Researcher: The target is a DUF960 domain-containing protein from Bacillota.

Target sequence: MFDKENRYITRGINEKIDLQLQILLWSLVDNLKIEKDYLQVFKLSRAGDVINIEHTQEVPEYKSFIKINAKDLEFNEDIKIYVIDSGVYSTMLLPEEY

Starting binder: QFVYFIAINENGRDQAIVIDKKTLDAVFYVSESEKDEEMKVEANGYTFIFKKINGEWELVSETQ

Modeller: The structures and the effects on binding are all computed, and none has been tested experimentally.

Researcher: Say whether I6A with I19N hurts or helps the binder.

Modeller: It hurts predicted binding severely. The binder's I6, in strand 1, makes a backbone hydrogen bond with target N69, while I19, in strand 2, rests against target L24 and S27. The candidate cannot be placed reliably on the target. Losing two branched hydrophobic side chains may weaken the sheet or the interface, but their effects can't be separated.

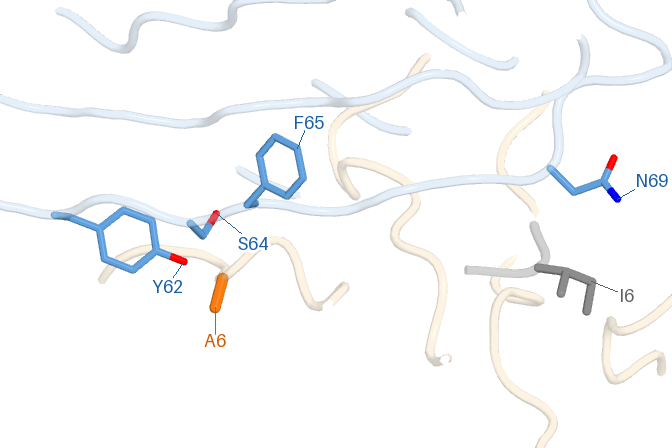
I6A, laid onto the earlier pose near target F65 and N69, with the old side chain gray, the new one orange and target residues blue. These views use one predicted model apiece and draw its polar contacts as dashes; only those that persist from model to model count as bonds in the text.

Researcher: Explain what A26H with E56N does.

Modeller: It greatly impairs modelled binding. The binder's A26, in strand 3, grazes target S27 and N31, and histidine only brushes N31. In strand 6, E56N gives up a salt bridge with target K71. Binder I8 gains contact with target I68, but binder F28 loses target L28. The bulky histidine may displace nearby F28, though neither mutation is isolated.

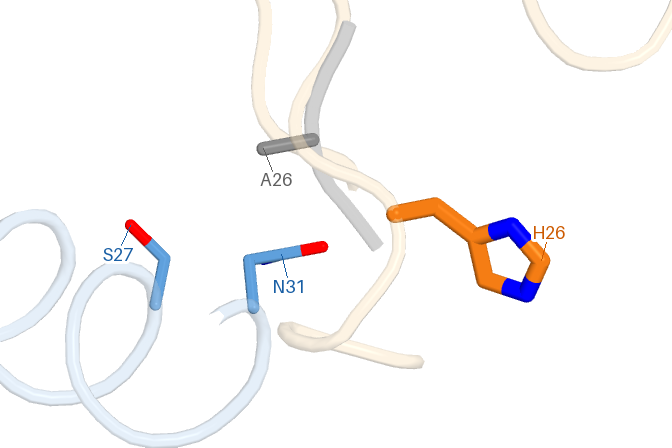
A26H beside target S27 and N31.

Researcher: Does N54D weaken the interaction?

Modeller: No, the predicted interaction is essentially unaffected. Neither side chain at this binder loop position keeps contact with the target, so the added charge probably matters little. The baseline stays.

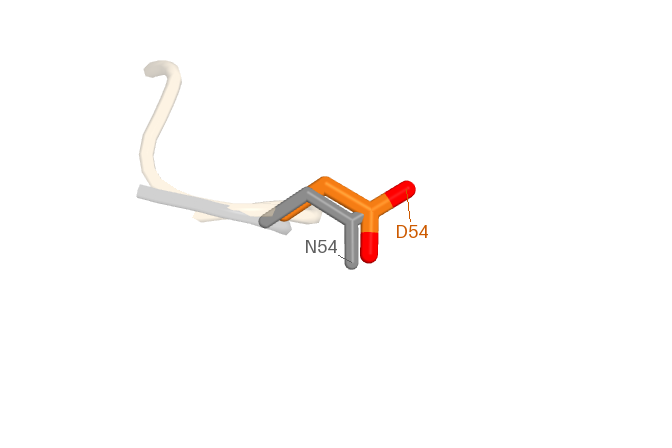
N54D, with no target residue near enough to draw.

Researcher: Is binding better after I19L with L24M?

Modeller: No, it's predicted to be worse. Binder residue 19 keeps target L24 but trades S27 for I23. The binder's L24, in strand 3, lies against target W26 and D30, with backbone hydrogen bonds to S27 and N31, whereas methionine packs only against I23. Binder I8 also loses target N69, and binder E10 its salt bridge with K67. Both mutations preserve hydrophobicity, so shape may be the issue.

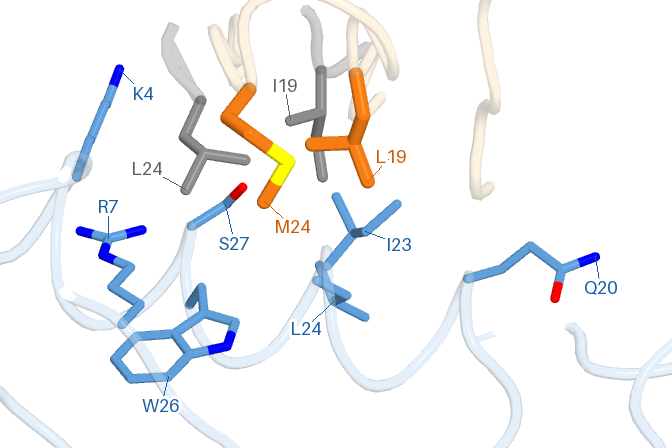
I19L and L24M near target I23, L24, W26 and S27.

Researcher: Does F28M hurt or help?

Modeller: It hurts badly in the prediction. The binder's F28, in strand 3, meets L28 on a target helix. Methionine reaches S27 and N31 too, but the binder shifts. Its strand 1 picks up target I66 and L73, while I6 and I8 lose N69 and I19 loses target L24. The rigid ring may hold the binder in register better than a flexible chain.

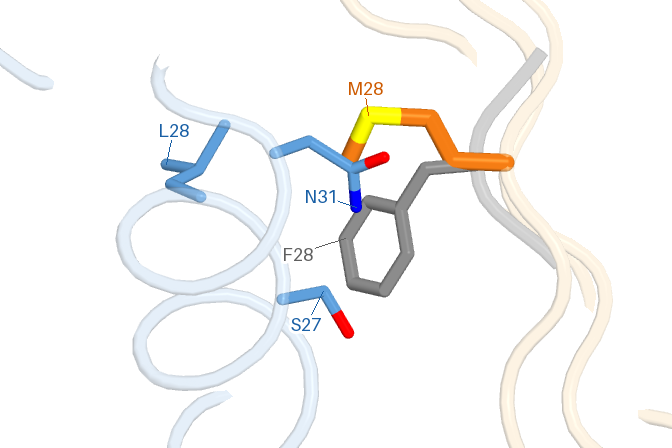
F28M by target S27, L28 and N31, with the old binder laid onto the new pose.

Researcher: What does F5L do?

Modeller: It sharply impairs computed binding. The binder's F5, in strand 1, spans target Q20 and L24 on a helix and I68 on a strand. Leucine keeps the first two but exchanges I68 for L73. Binder I19 also slips from target L24 to Q20, and F28 from L28 to S27. Leucine is probably too small to fill the space between helix and strand.

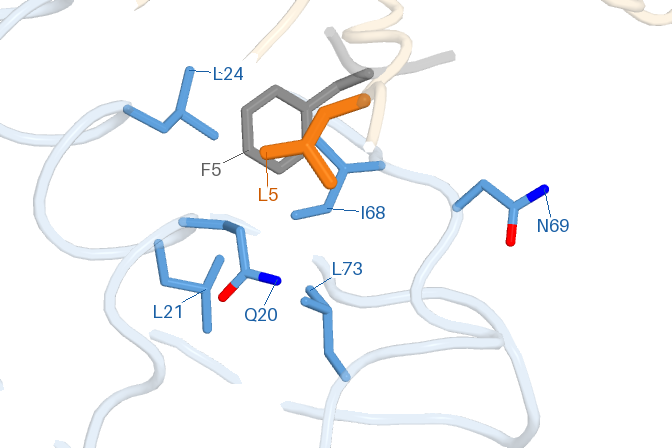
F5L among target Q20, L24, I68 and L73.

Researcher: Does E10G with F28H weaken the interaction?

Modeller: Yes, it weakens the modelled interaction. Glycine removes the salt bridge from the binder's loop to target K67, and histidine loses the packing against target L28. Neither holds a steady contact. A more polar ring may suit leucine poorly, but either loss could be responsible.

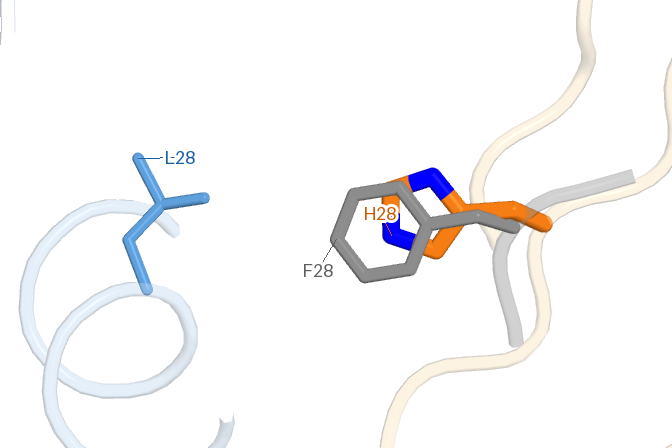
F28H near target L28.

Researcher: Is binding better after A26S?

Modeller: Better, yes, by prediction, and this becomes the baseline. The binder's alanine skims target S27 and N31, while serine just skims S27. A small hydroxyl could suit these polar neighbours, but those contacts don't explain the gain.

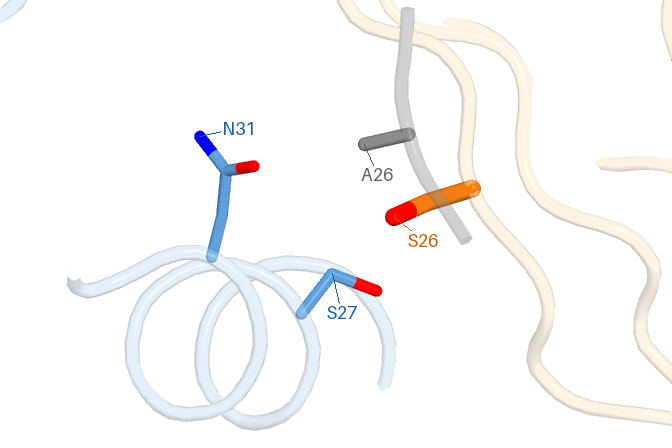
A26S beside target S27 and N31.

Researcher: On this baseline, does F5L hurt or help?

Modeller: It hurts predicted binding heavily again. The binder's phenylalanine sits against target Q20, L24 and I68, but with leucine no dependable pose emerges. Two backgrounds now suggest that the aromatic ring is an anchor.

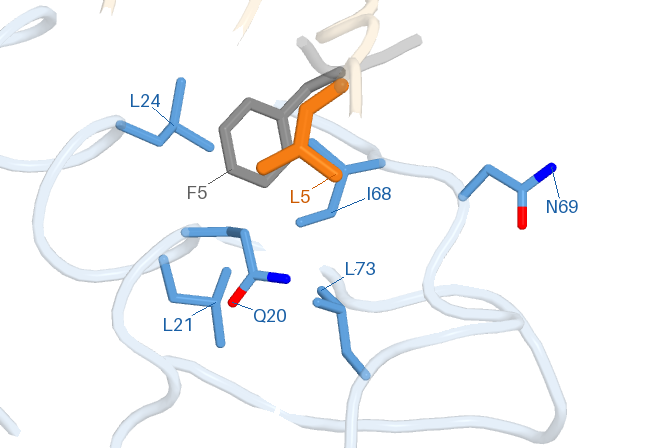
F5L near target Q20, L24 and I68.

Researcher: Explain what V3S does.

Modeller: It strongly impairs modelled binding. Valine, in the binder's strand 1, leans on target I23, whereas serine hardly reaches Q20. The binder moves much as with F28M, gaining target I66 and L73. Its I6 loses the backbone bond to N69, and its I19 leaves target L24 and S27. Valine's hydrophobicity and preference for strands may both steady this end.

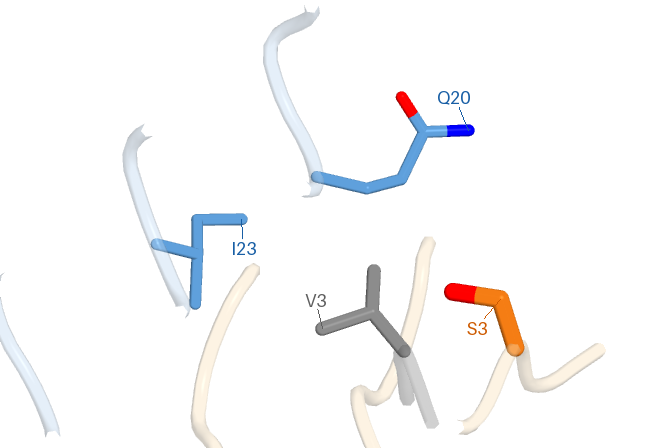
V3S near target Q20 and I23.

Researcher: Does I6W with F28N weaken the interaction?

Modeller: Yes, the predicted interaction is far weaker. Tryptophan keeps the backbone bond with target N69 and adds packing against it, and binder A7 gains target I68. However, binder F28 covers target S27, L28 and N31 in this baseline, and asparagine merely grazes N31. Losing the ring is a plausible cause, given F28M, though tryptophan may contribute.

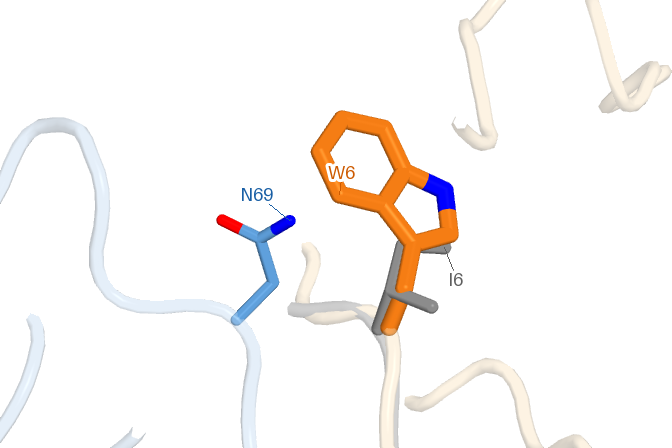
I6W beside target N69.

Researcher: Is binding better after I8L with E10R?

Modeller: No, it's worse in the model. Leucine in the binder's strand 1 preserves the backbone bond to target K67. Arginine loses glutamate's salt bridge with that lysine and scarcely touches target F65. Putting like charges together may be the cost, but I8L isn't tested alone.

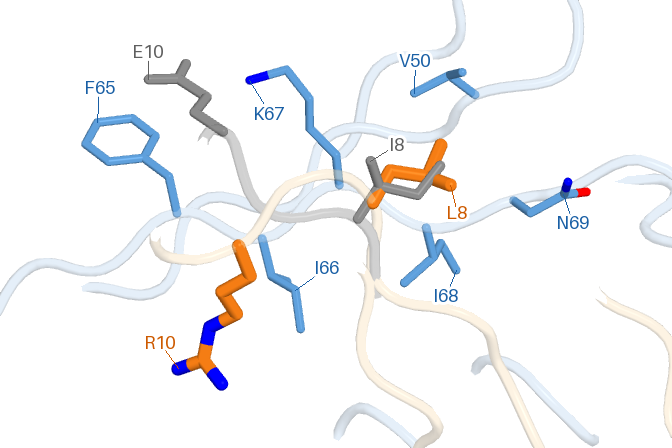
I8L and E10R near target F65, K67 and N69.

Researcher: Does L24M with E34P hurt or help?

Modeller: It helps predicted binding, and both mutations join the baseline. The binder's L24 here packs against target K4, and methionine adds I23. Binder loop residue 34 has no lasting target contact before or after, though proline might stiffen the loop. Since L24M also appears in the poorer candidate with I19L, methionine can't take the credit by itself.

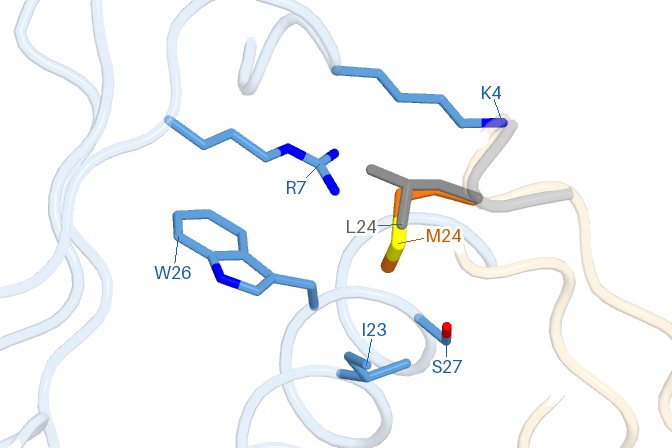
L24M near target K4, I23 and W26.

Researcher: What does the reversion S26A do?

Modeller: It impairs computed binding, so serine stays. In this baseline the binder's S26 hydrogen-bonds to target N31, while alanine only brushes S27 and N31. Binder T23 gains a backbone bond to target K4, and M24 reaches W26, evidently without compensating. Serine wins in both directions, plausibly through its hydroxyl.

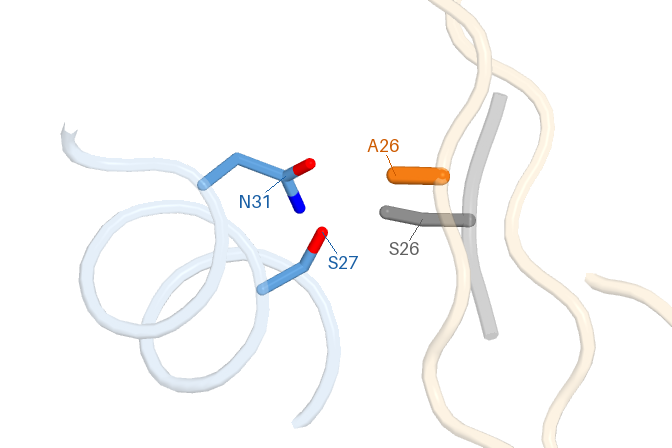
S26A beside target S27 and N31.

Researcher: Does E56Q weaken the interaction?

Modeller: No, the predicted interaction is about the same, and the baseline stays. The binder loses its salt bridge with target K71, and glutamine just grazes N69. That bridge seems dispensable, which casts more suspicion on histidine in the A26H and E56N candidate.

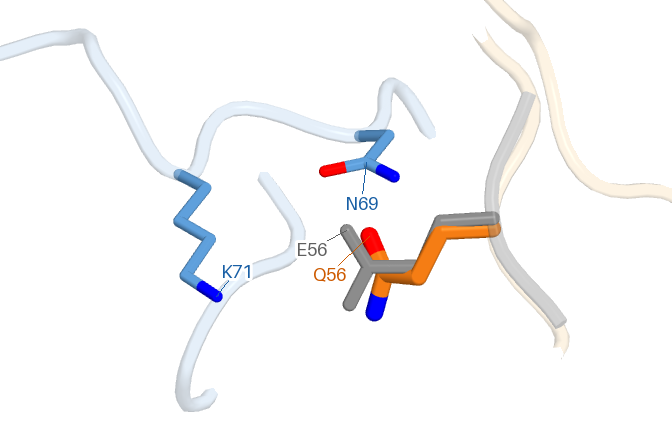
E56Q near target N69 and K71.

Researcher: Is binding better after I8E?

Modeller: Better, yes, in the prediction, and it is carried forward. Binder residue 8 keeps its backbone bond with target K67 but stops packing against N69. Binder A7 gains target I68, and E10 bonds to the backbone of target F65, while S26 loses its bond to N31. Glutamate may suit the nearby lysine, though no salt bridge appears, or let the strands pair more closely.

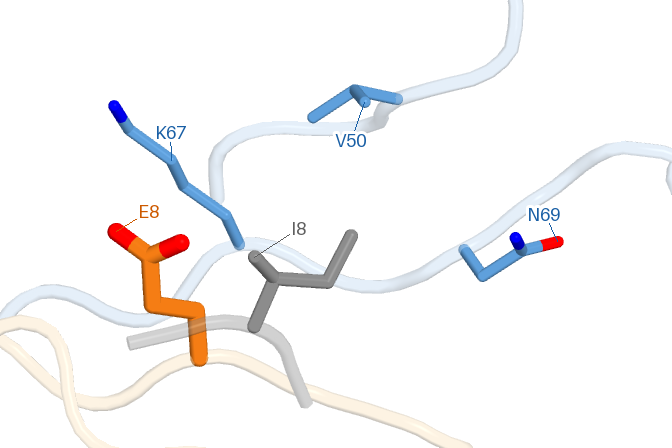
I8E near target K67 and N69.

Researcher: Which design is best overall?

Modeller: That last candidate, carrying I8E, L24M, A26S and E34P. Its predicted binding is far better than the starting design's, and its interface is modelled with confidence.

Final binder: QFVYFIAENENGRDQAIVIDKKTMDSVFYVSESPKDEEMKVEANGYTFIFKKINGEWELVSETQ

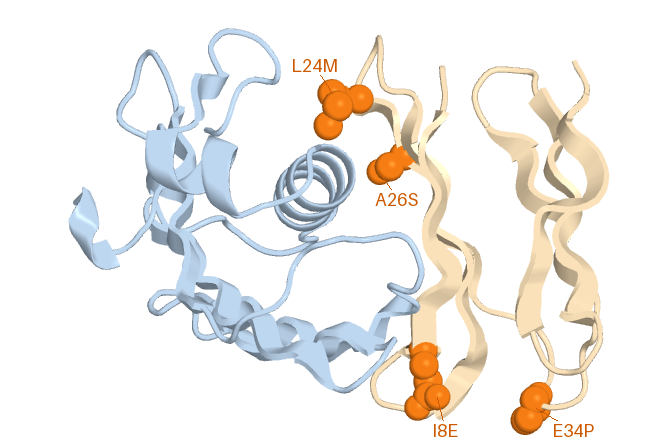
The final complex, with the target pale blue, the binder pale orange and side chains that differ from the start as orange spheres.

Researcher: What does this target want from a binder?

Modeller: The predictions favor a binder that pairs with the target's strand and covers the adjacent helix. Binder I6, E8 and E10 make backbone bonds with target N69, K67 and F65. Glutamate is favored at 8, and worth keeping at 10, where both candidates replacing it fare worse.

Hydrophobic packing appears to hold that alignment. The predictions favor phenylalanine at binder position 5, against target Q20, L24 and I68, and at 28, against S27, L28 and N31. They favor valine over serine at 3, and small, polar serine at 26. Binder I19, against target I23, L24 and S27, is best retained, as is the M24 and P34 pair, though the evidence there comes from combined mutations. The charges at binder positions 54 and 56 seem to matter little.

They disfavor replacing either phenylalanine and, less certainly, bulk at 26 or positive charge at 10. New contacts don't appear to compensate when the binder slips out of its strand pairing.